User: The target is an Actinomycetota enzyme of the mycothiol-dependent maleylpyruvate isomerase family, possibly a single domain of it.

Target sequence: MEAITQALREQHDELDAILAGLDGAGWAEPVPDCPGWSVTDVVLHLAQTDELVVSSLDAGFPAAAEKMLPGAIGETVDHTVDRLVEHERGASGPEVHARWRAASSAVRDVFAASDARRPMPWVVRDLPARTMATTRLSECWIHTHDVAAAAGVALVPGDRLRHIARLAVRTVPYAFARAGLAAPAGPVAAHLTAPDGGTWRIGDDGAATVVTGPAVEFCLIAARRLDPAASAVTATGPDADDVLRLVRTYA

Starting minibinder, 69 residues: SSEDKKEAIKDILRMIIEIIYQLLFISAIDAGDDDDDDDDDDKDQKKIIEILQEILKLIKELIKKLQAS

Predicted structure:
Amino acid sequence: MEAITQALREQHDELDAILAGLDGAGWAEPVPDCPGWSVTDVVLHLAQTDELVVSSLDAGFPAAAEKMLPGAIGETVDHTVDRLVEHERGASGPEVHARWRAASSAVRDVFAASDARRPMPWVVRDLPARTMATTRLSECWIHTHDVAAAAGVALVPGDRLRHIARLAVRTVPYAFARAGLAAPAGPVAAHLTAPDGGTWRIGDDGAATVVTGPAVEFCLIAARRLDPAASAVTATGPDADDVLRLVRTYA
Amino acid sequence: SSEDKKEAIKDILRMIIEIIYQLLFISAIDAGDDDDDDDDDDKDQKKIIEILQEILKLIKELIKKLQAS
Repeated sequence: MEAITQALREQHDELDAILAGLDGAGWAEPVPDCPGWSVTDVVLHLAQTDELVVSSLDAGFPAAAEKMLPGAIGETVDHTVDRLVEHERGASGPEVHARWRAASSAVRDVFAASDARRPMPWVVRDLPARTMATTRLSECWIHTHDVAAAAGVALVPGDRLRHIARLAVRTVPYAFARAGLAAPAGPVAAHLTAPDGGTWRIGDDGAATVVTGPAVEFCLIAARRLDPAASAVTATGPDADDVLRLVRTYA
Repeated sequence: SSEDKKEAIKDILRMIIEIIYQLLFISAIDAGDDDDDDDDDDKDQKKIIEILQEILKLIKELIKKLQAS
């Protein structure tokens, strides 16, 4: 728990620094990878979902979402999220920033007080606290890239990216299933160039399919923010093309 | 009406599909906890994913049949 909680704190600090530098035009900037959302909307979404992590501890996710907005739960998670954002749109960037700081701090406090296997209520079932923290890290990392791009801010990747790379490799069976494909023919591994120039080896050493290339680019491919064809990431093995096309770090 | 009932059934089936996608995601990312002392955990995860895929396939076929009728 301590390593993932520290990674989450670092990720929150990075986003906080970018948000602290925004003016009104920056807050209003549209986010192309989140159609229909401004930077303010993205940060509101992060605040709302962190609040839902905490409030779900009381009575579960459906009750927490209904308390935030009666009738919010839609046909898909994306519909639910859109309704929640639409309901609370209108607050200023600085107000949403303050709300997000409070929500992210509360979530970090919950994780810091939790054993790694603590069951935490979520959308369809409980998640272990370590798994929940990892998904919150990934969500914040993806949207930090969205905000940074809209604000024209360059990001410097760090060691915490390893948590997201591990998540991306783990999601491969989900990605295949969601696409209607049979499971991968064999295990999938990634041999990635770390931000410091070292090598991260993720997954089994004997894996039939191996992804190779810059860790940042692999994680952006998995976030659906980078086309594999425009990247230096390659793969070999029986599922190579499907892995790069389908990998995704979000549900 | 008969058409209203078909639409309600399709809406329920689409909600079940979303639940299955969430379960597939969680099943994939929850594997490989630090206590991986037993290969049986990996077997159970693969079996759960396969079962969920079969259910998903059947639900998608049912929606197609309701749309065609």

How does the binder sit?

Advisor: Mainly on its first helix. Binder Leu23 and Ile26 lie along the target loop around Arg125, Phe25 meets the target's Thr171, Tyr174 and C-terminus, and Ile29 rests on target Thr131 and Leu167. Binder Asp30 and Asp33 pair with target Arg125 and Arg130. All structures and binding effects here are computed from modelled interfaces, with nothing measured.

User: What does D30E+K60R do?

Advisor: Computed binding hardly changes. In the first helix, Glu30 keeps aspartate's salt bridge to target Arg125 and contact with Pro128, adding Thr131. In the second, Lys60 only grazed target Arg178, while Arg60 hydrogen-bonds to the Ala177 backbone and touches Gly180. The starting design remains the template.

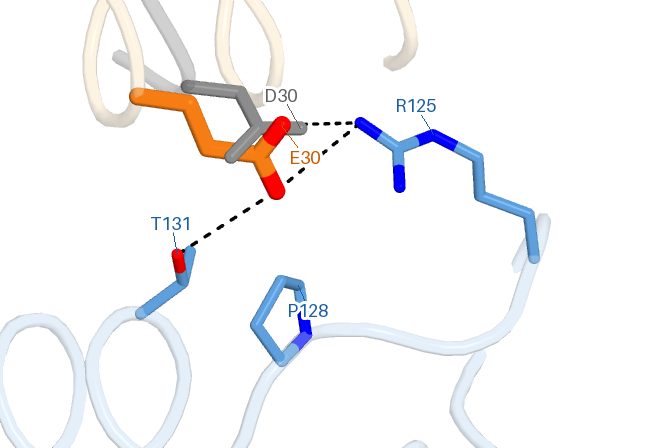
D30E beside target Arg125, Pro128 and Thr131, with the old side chain gray, the new one orange and target residues blue. Only one of the repeated predictions is pictured each time, with dashes for its possible hydrogen bonds; the text follows the consensus of the predictions, so the two can differ.

User: And A31L+L58I?

Advisor: Predicted affinity is about the same, so neither substitution is kept. Leu31, in the first helix, reaches target Arg170 where alanine had no steady partner. Position 58, in the second, makes no lasting target contact with either side chain.

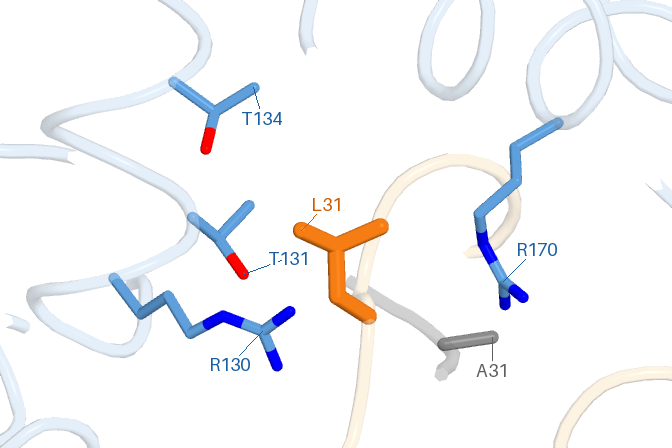
A31L near target Arg130, Thr131, Thr134 and Arg170, with the old binder laid onto the new pose.

User: How does F25V+D33M fare?

Advisor: It is strongly disfavored by the calculation, which finds no reliable pose. Valine is probably too short to span target Thr171, Tyr174 and Thr249 to Ala251 as Phe25 does. Methionine also lacks the charge that paired Asp33 with target Arg130, so either substitution could contribute.

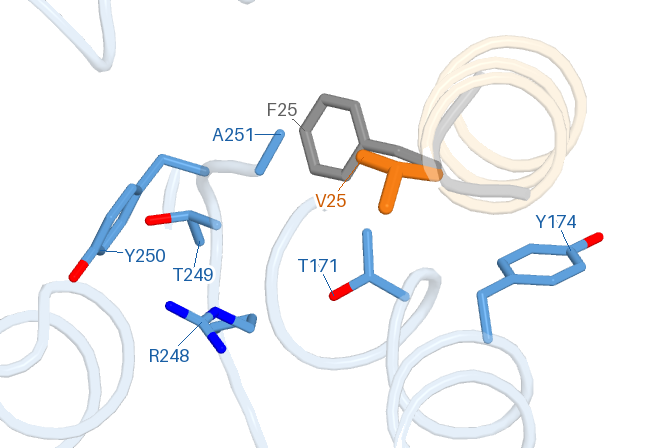
F25V with target Thr171, Tyr174 and Arg248 to Ala251.

User: What about D34A+Q53L?

Advisor: The modelled interaction is essentially unchanged. In the binder's loop, Ala34 trades a faint contact with target Arg130 for packing on Arg166. In the second helix, Leu53 loses glutamine's hydrogen bond to the target Leu181 backbone and only brushes Ala177 and Ala183. New salt bridges elsewhere, including binder Glu18 to target Arg178, may compensate. The template stays.

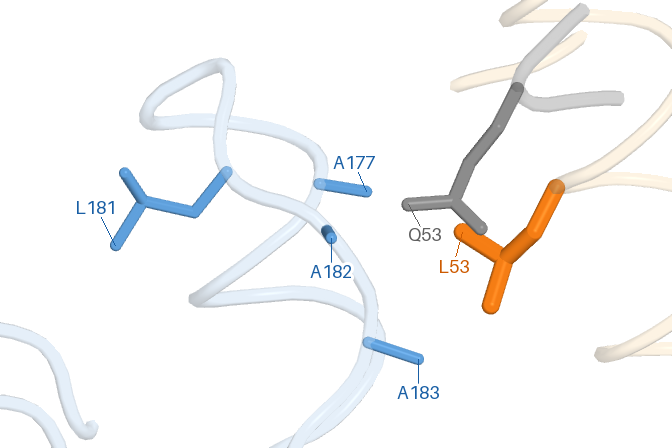
Q53L beside target Ala177 and Leu181 to Ala183.

User: What happens with E18K+Y21W+L23I?

Advisor: Computed binding goes down sharply, and the placement becomes uncertain. In the template's first helix, Glu18 hydrogen-bonds to the target Val77 backbone, Tyr21 lies against Arg178, and Leu23 against Val124 and Arg125. Reversed charge near an arginine, a bulkier ring or altered branching could each interfere, and this mutant cannot separate them.

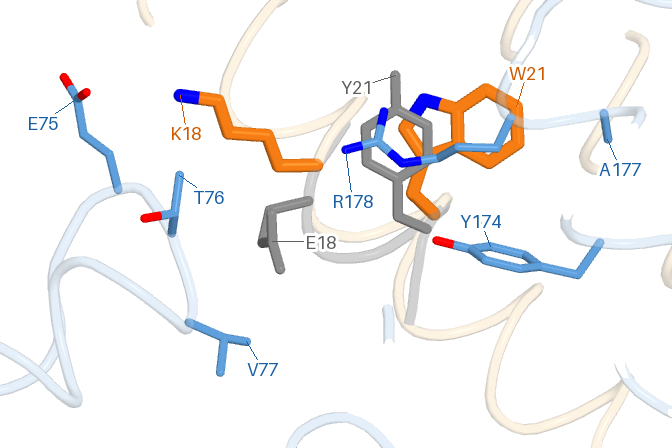
Y21W and E18K near target Glu75 to Val77, Tyr174, Ala177 and Arg178.

User: And E18A+I29E?

Advisor: This is predicted to impair binding severely, with no dependable pose. Ala18 cannot make glutamate's hydrogen bond to target Val77. Glu29 puts a charge where isoleucine packed on target Thr131 and Leu167, plausibly a costly place to shed water.

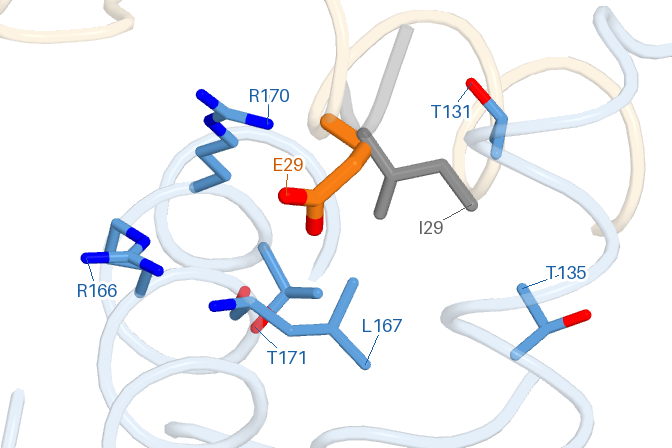
I29E laid onto the earlier design's pose, near target Thr131, Thr135, Leu167 and Arg170.

User: What comes of L24M+G32N?

Advisor: Predicted affinity is higher, and this mutant becomes the template. Both substitutions are in the first helix. Met24 rests on target Tyr174 and Ala177, as leucine did. Asn32 loses glycine's backbone hydrogen bond to target Arg170, while binder Gln53 gains one to the target Ala177 backbone. Flexible methionine may fit better, but the contacts do not clearly explain the gain.

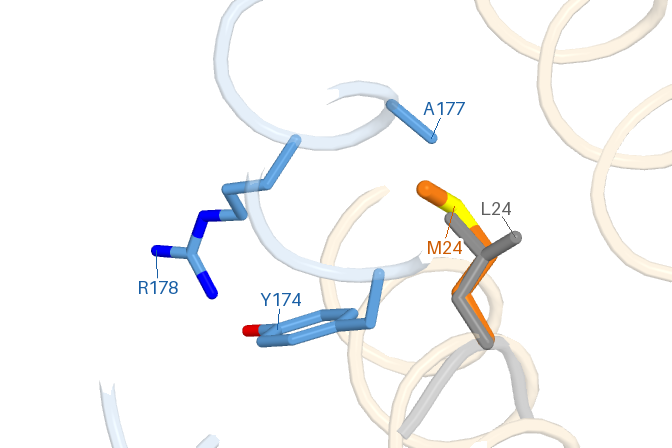
L24M against target Tyr174, Ala177 and Arg178.

User: How about F25S+D33E?

Advisor: The modelled interaction gets much weaker, and no pose is trustworthy. Small, polar serine cannot replace the Phe25 ring between target Tyr174 and the C-terminus. Asp33 only skims target Arg170 in this template, and glutamate keeps its charge, so the missing ring is the likelier cause.

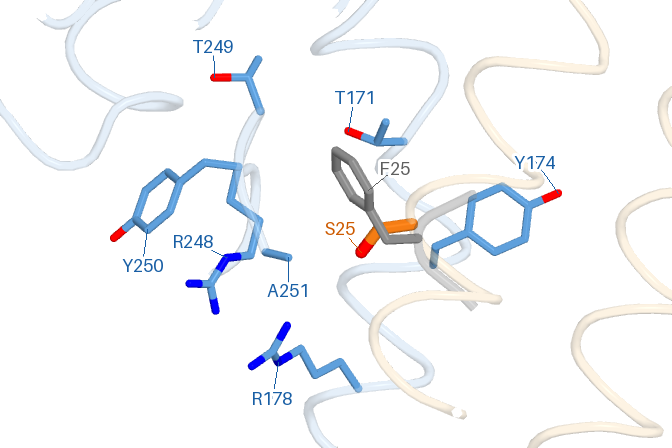
F25S with target Thr171, Tyr174, Arg178 and Arg248 to Ala251.

User: What does D30E+A31S give?

Advisor: Computed binding holds steady, and so does the template. Glu30 preserves the contacts with target Arg125 and Pro128. Position 31 goes from brushing target Arg170 to a backbone hydrogen bond with it, with no evident benefit.

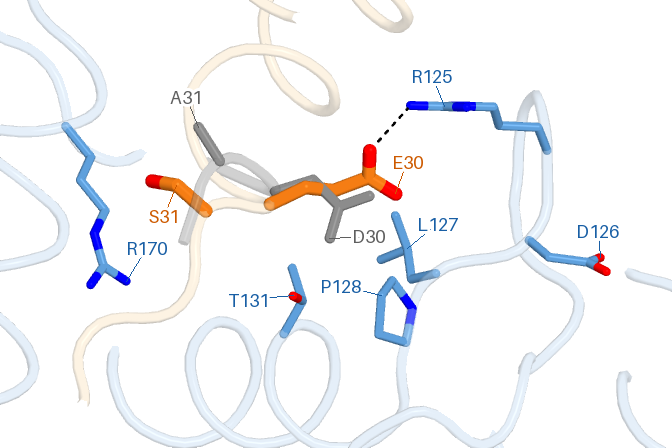
D30E and A31S near target Arg125 to Pro128, Thr131 and Arg170.

User: And L23D+I29N?

Advisor: Predicted affinity is far lower, with no convincing pose. Leu23 covered target Val124 and Arg125, and Ile29 covered Thr131 and Leu167. Aspartate and asparagine are shorter and polar, so lost hydrophobic packing is a reasonable explanation, though its division between the sites is unknown.

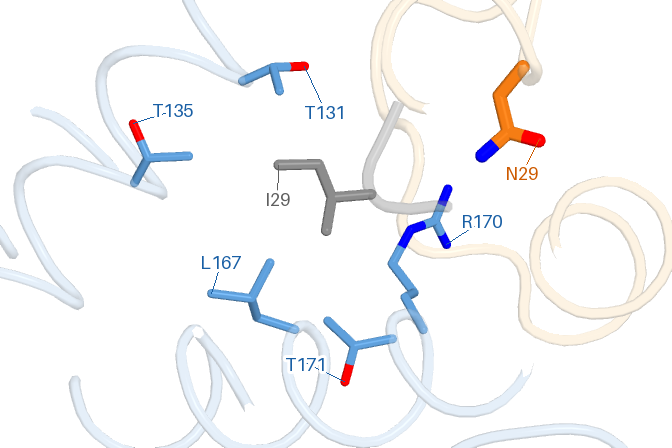
I29N laid onto the earlier design's pose, near target Thr131, Thr135, Leu167 and Arg170.

User: What is the effect of Y21L+I26F+S27T?

Advisor: It is favored by the calculation and becomes the template. Along the first helix, Leu21 keeps tyrosine's contact with target Arg178 and adds Ala177. Where isoleucine met target Arg125 and Leu127, Phe26 also covers Trp122, Val123 and Val124, a hydrophobic stretch suited to a broad ring. Thr27 hydrogen-bonds to target Arg125, which serine only grazed.

The pose shifts too: binder Glu18 pairs with target Arg178, and binder Asp11 leaves the like-charged target Glu75. No substitution can be credited alone.

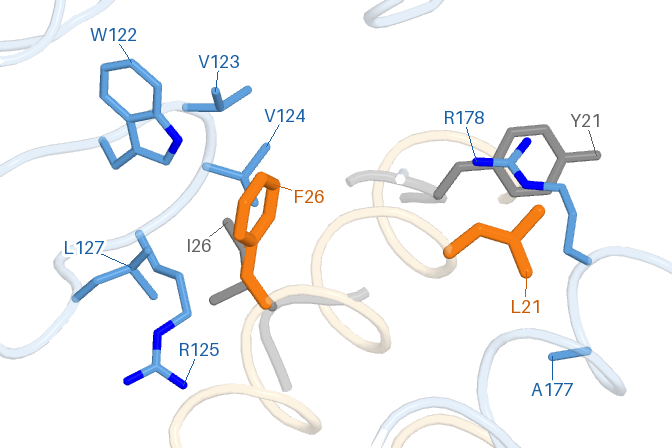
I26F and Y21L with target Trp122 to Arg125, Leu127, Ala177 and Arg178.

User: What about I29Y+D36Q?

Advisor: The calculation is roughly indifferent, so neither is kept. Tyr29 retains isoleucine's contacts with target Thr135 and Leu167, trades Thr131 for Thr134, and hydrogen-bonds to Ser138 and the Thr249 backbone. Losses elsewhere, such as binder Phe25 leaving target Thr171, may offset this. In the binder's loop, Gln36 drops aspartate's marginal contact with target Arg166.

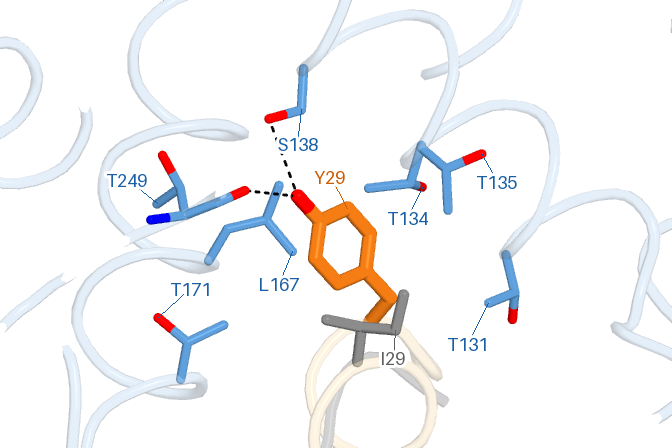
I29Y among target Thr131, Thr134, Thr135, Ser138, Leu167 and Thr249.

User: How does F25L+D36E do?

Advisor: Computed binding goes down steeply. Leu25 still touches target Thr171 and Tyr174 but loses phenylalanine's hold on Thr249, Tyr250 and Ala251. Glu36 gives up only the faint contact with target Arg166, whose loss was tolerated with Gln36. The inference is that position 25 needs reach as well as hydrophobicity.

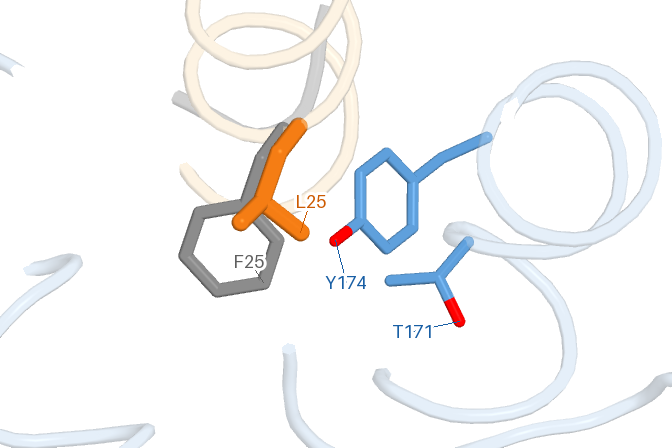
F25L beside target Thr171 and Tyr174, with the old binder laid onto the new pose.

User: And L21I+Q22R+A28E?

Advisor: The modelled interaction gets far weaker, and the binder adopts a different pose. Position 21 moves from target Ala177 and Arg178 to Tyr174. Gln22 lay on target Val77 and Val124, whereas Arg22 meets Arg125 and pairs with Asp126. Glu28 pairs with target Arg170, which alanine only brushed. The new salt bridges apparently cannot make up for the displaced packing.

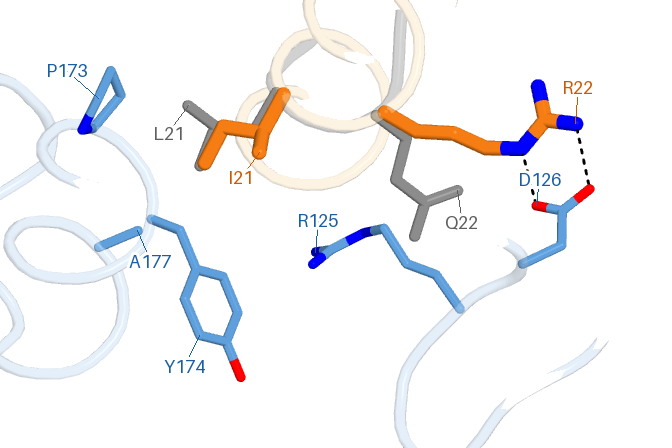
Q22R and L21I near target Arg125, Asp126, Pro173, Tyr174 and Ala177, with the old binder laid onto the new pose.

User: What does A28L+D30E do?

Advisor: It is predicted to improve binding and becomes the template. Ala28 scarcely reached target Arg170 and Thr171, while Leu28 settles against Thr171, Pro173 and Tyr174, a largely nonpolar helix surface. Glu30 keeps the Arg125 salt bridge, and binder Asp33 gains contact with target Arg130. Earlier mutants carrying D30E changed little, which points toward Leu28 without isolating it.

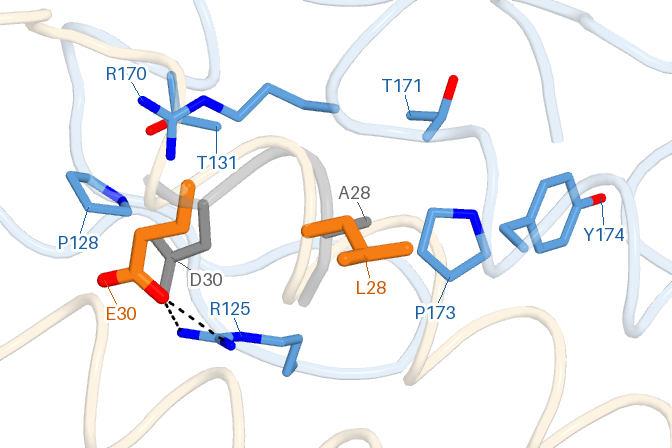
D30E and A28L with target Arg125, Pro128, Thr131, Thr171, Pro173 and Tyr174.

User: Which design is best overall, and what does this target want?

Advisor: The best carries Y21L+L24M+I26F+S27T+A28L+D30E+G32N. Its predicted affinity is far higher than the starting design's, and its interface is modelled with confidence.

Final sequence: SSEDKKEAIKDILRMIIEIILQLMFFTLIEANDDDDDDDDDDKDQKKIIEILQEILKLIKELIKKLQAS

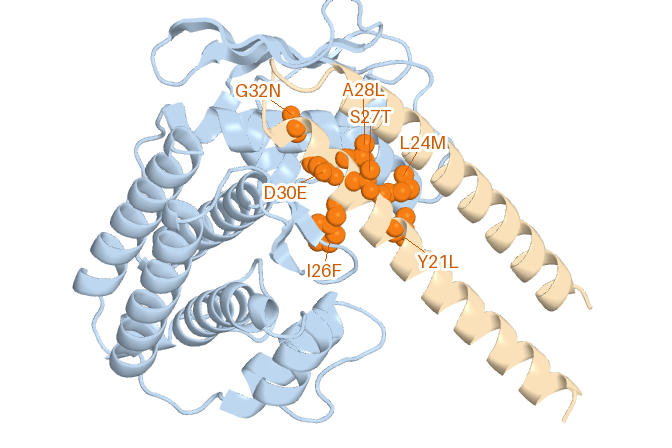
The whole final complex, with the target pale blue, the binder pale orange and side chains that differ from the start as orange spheres.

The predictions favor a hydrophobic center on the binder's first helix. Phe25 reaches from target Tyr174 to the C-terminus, and Phe26 covers the loop beginning at Trp122. Leu21, Met24 and Leu28 line the target helix from Thr171 to Arg178, and Leu23 rests on Val124. Position 29 suits a bulky side chain against target Leu167, either isoleucine or tyrosine.

Around that center, they favor polar partners for the target's arginines: Glu18 for Arg178, Asp42 for Arg170, and Thr27 plus either acid at position 30 for Arg125.

They argue against shrinking Phe25, placing short polar or charged residues at binder positions 23 and 29, or removing the acid at 18, although each of those changes came with other substitutions. Extra peripheral contacts bring little predicted gain, and new salt bridges are a poor trade when the central packing moves.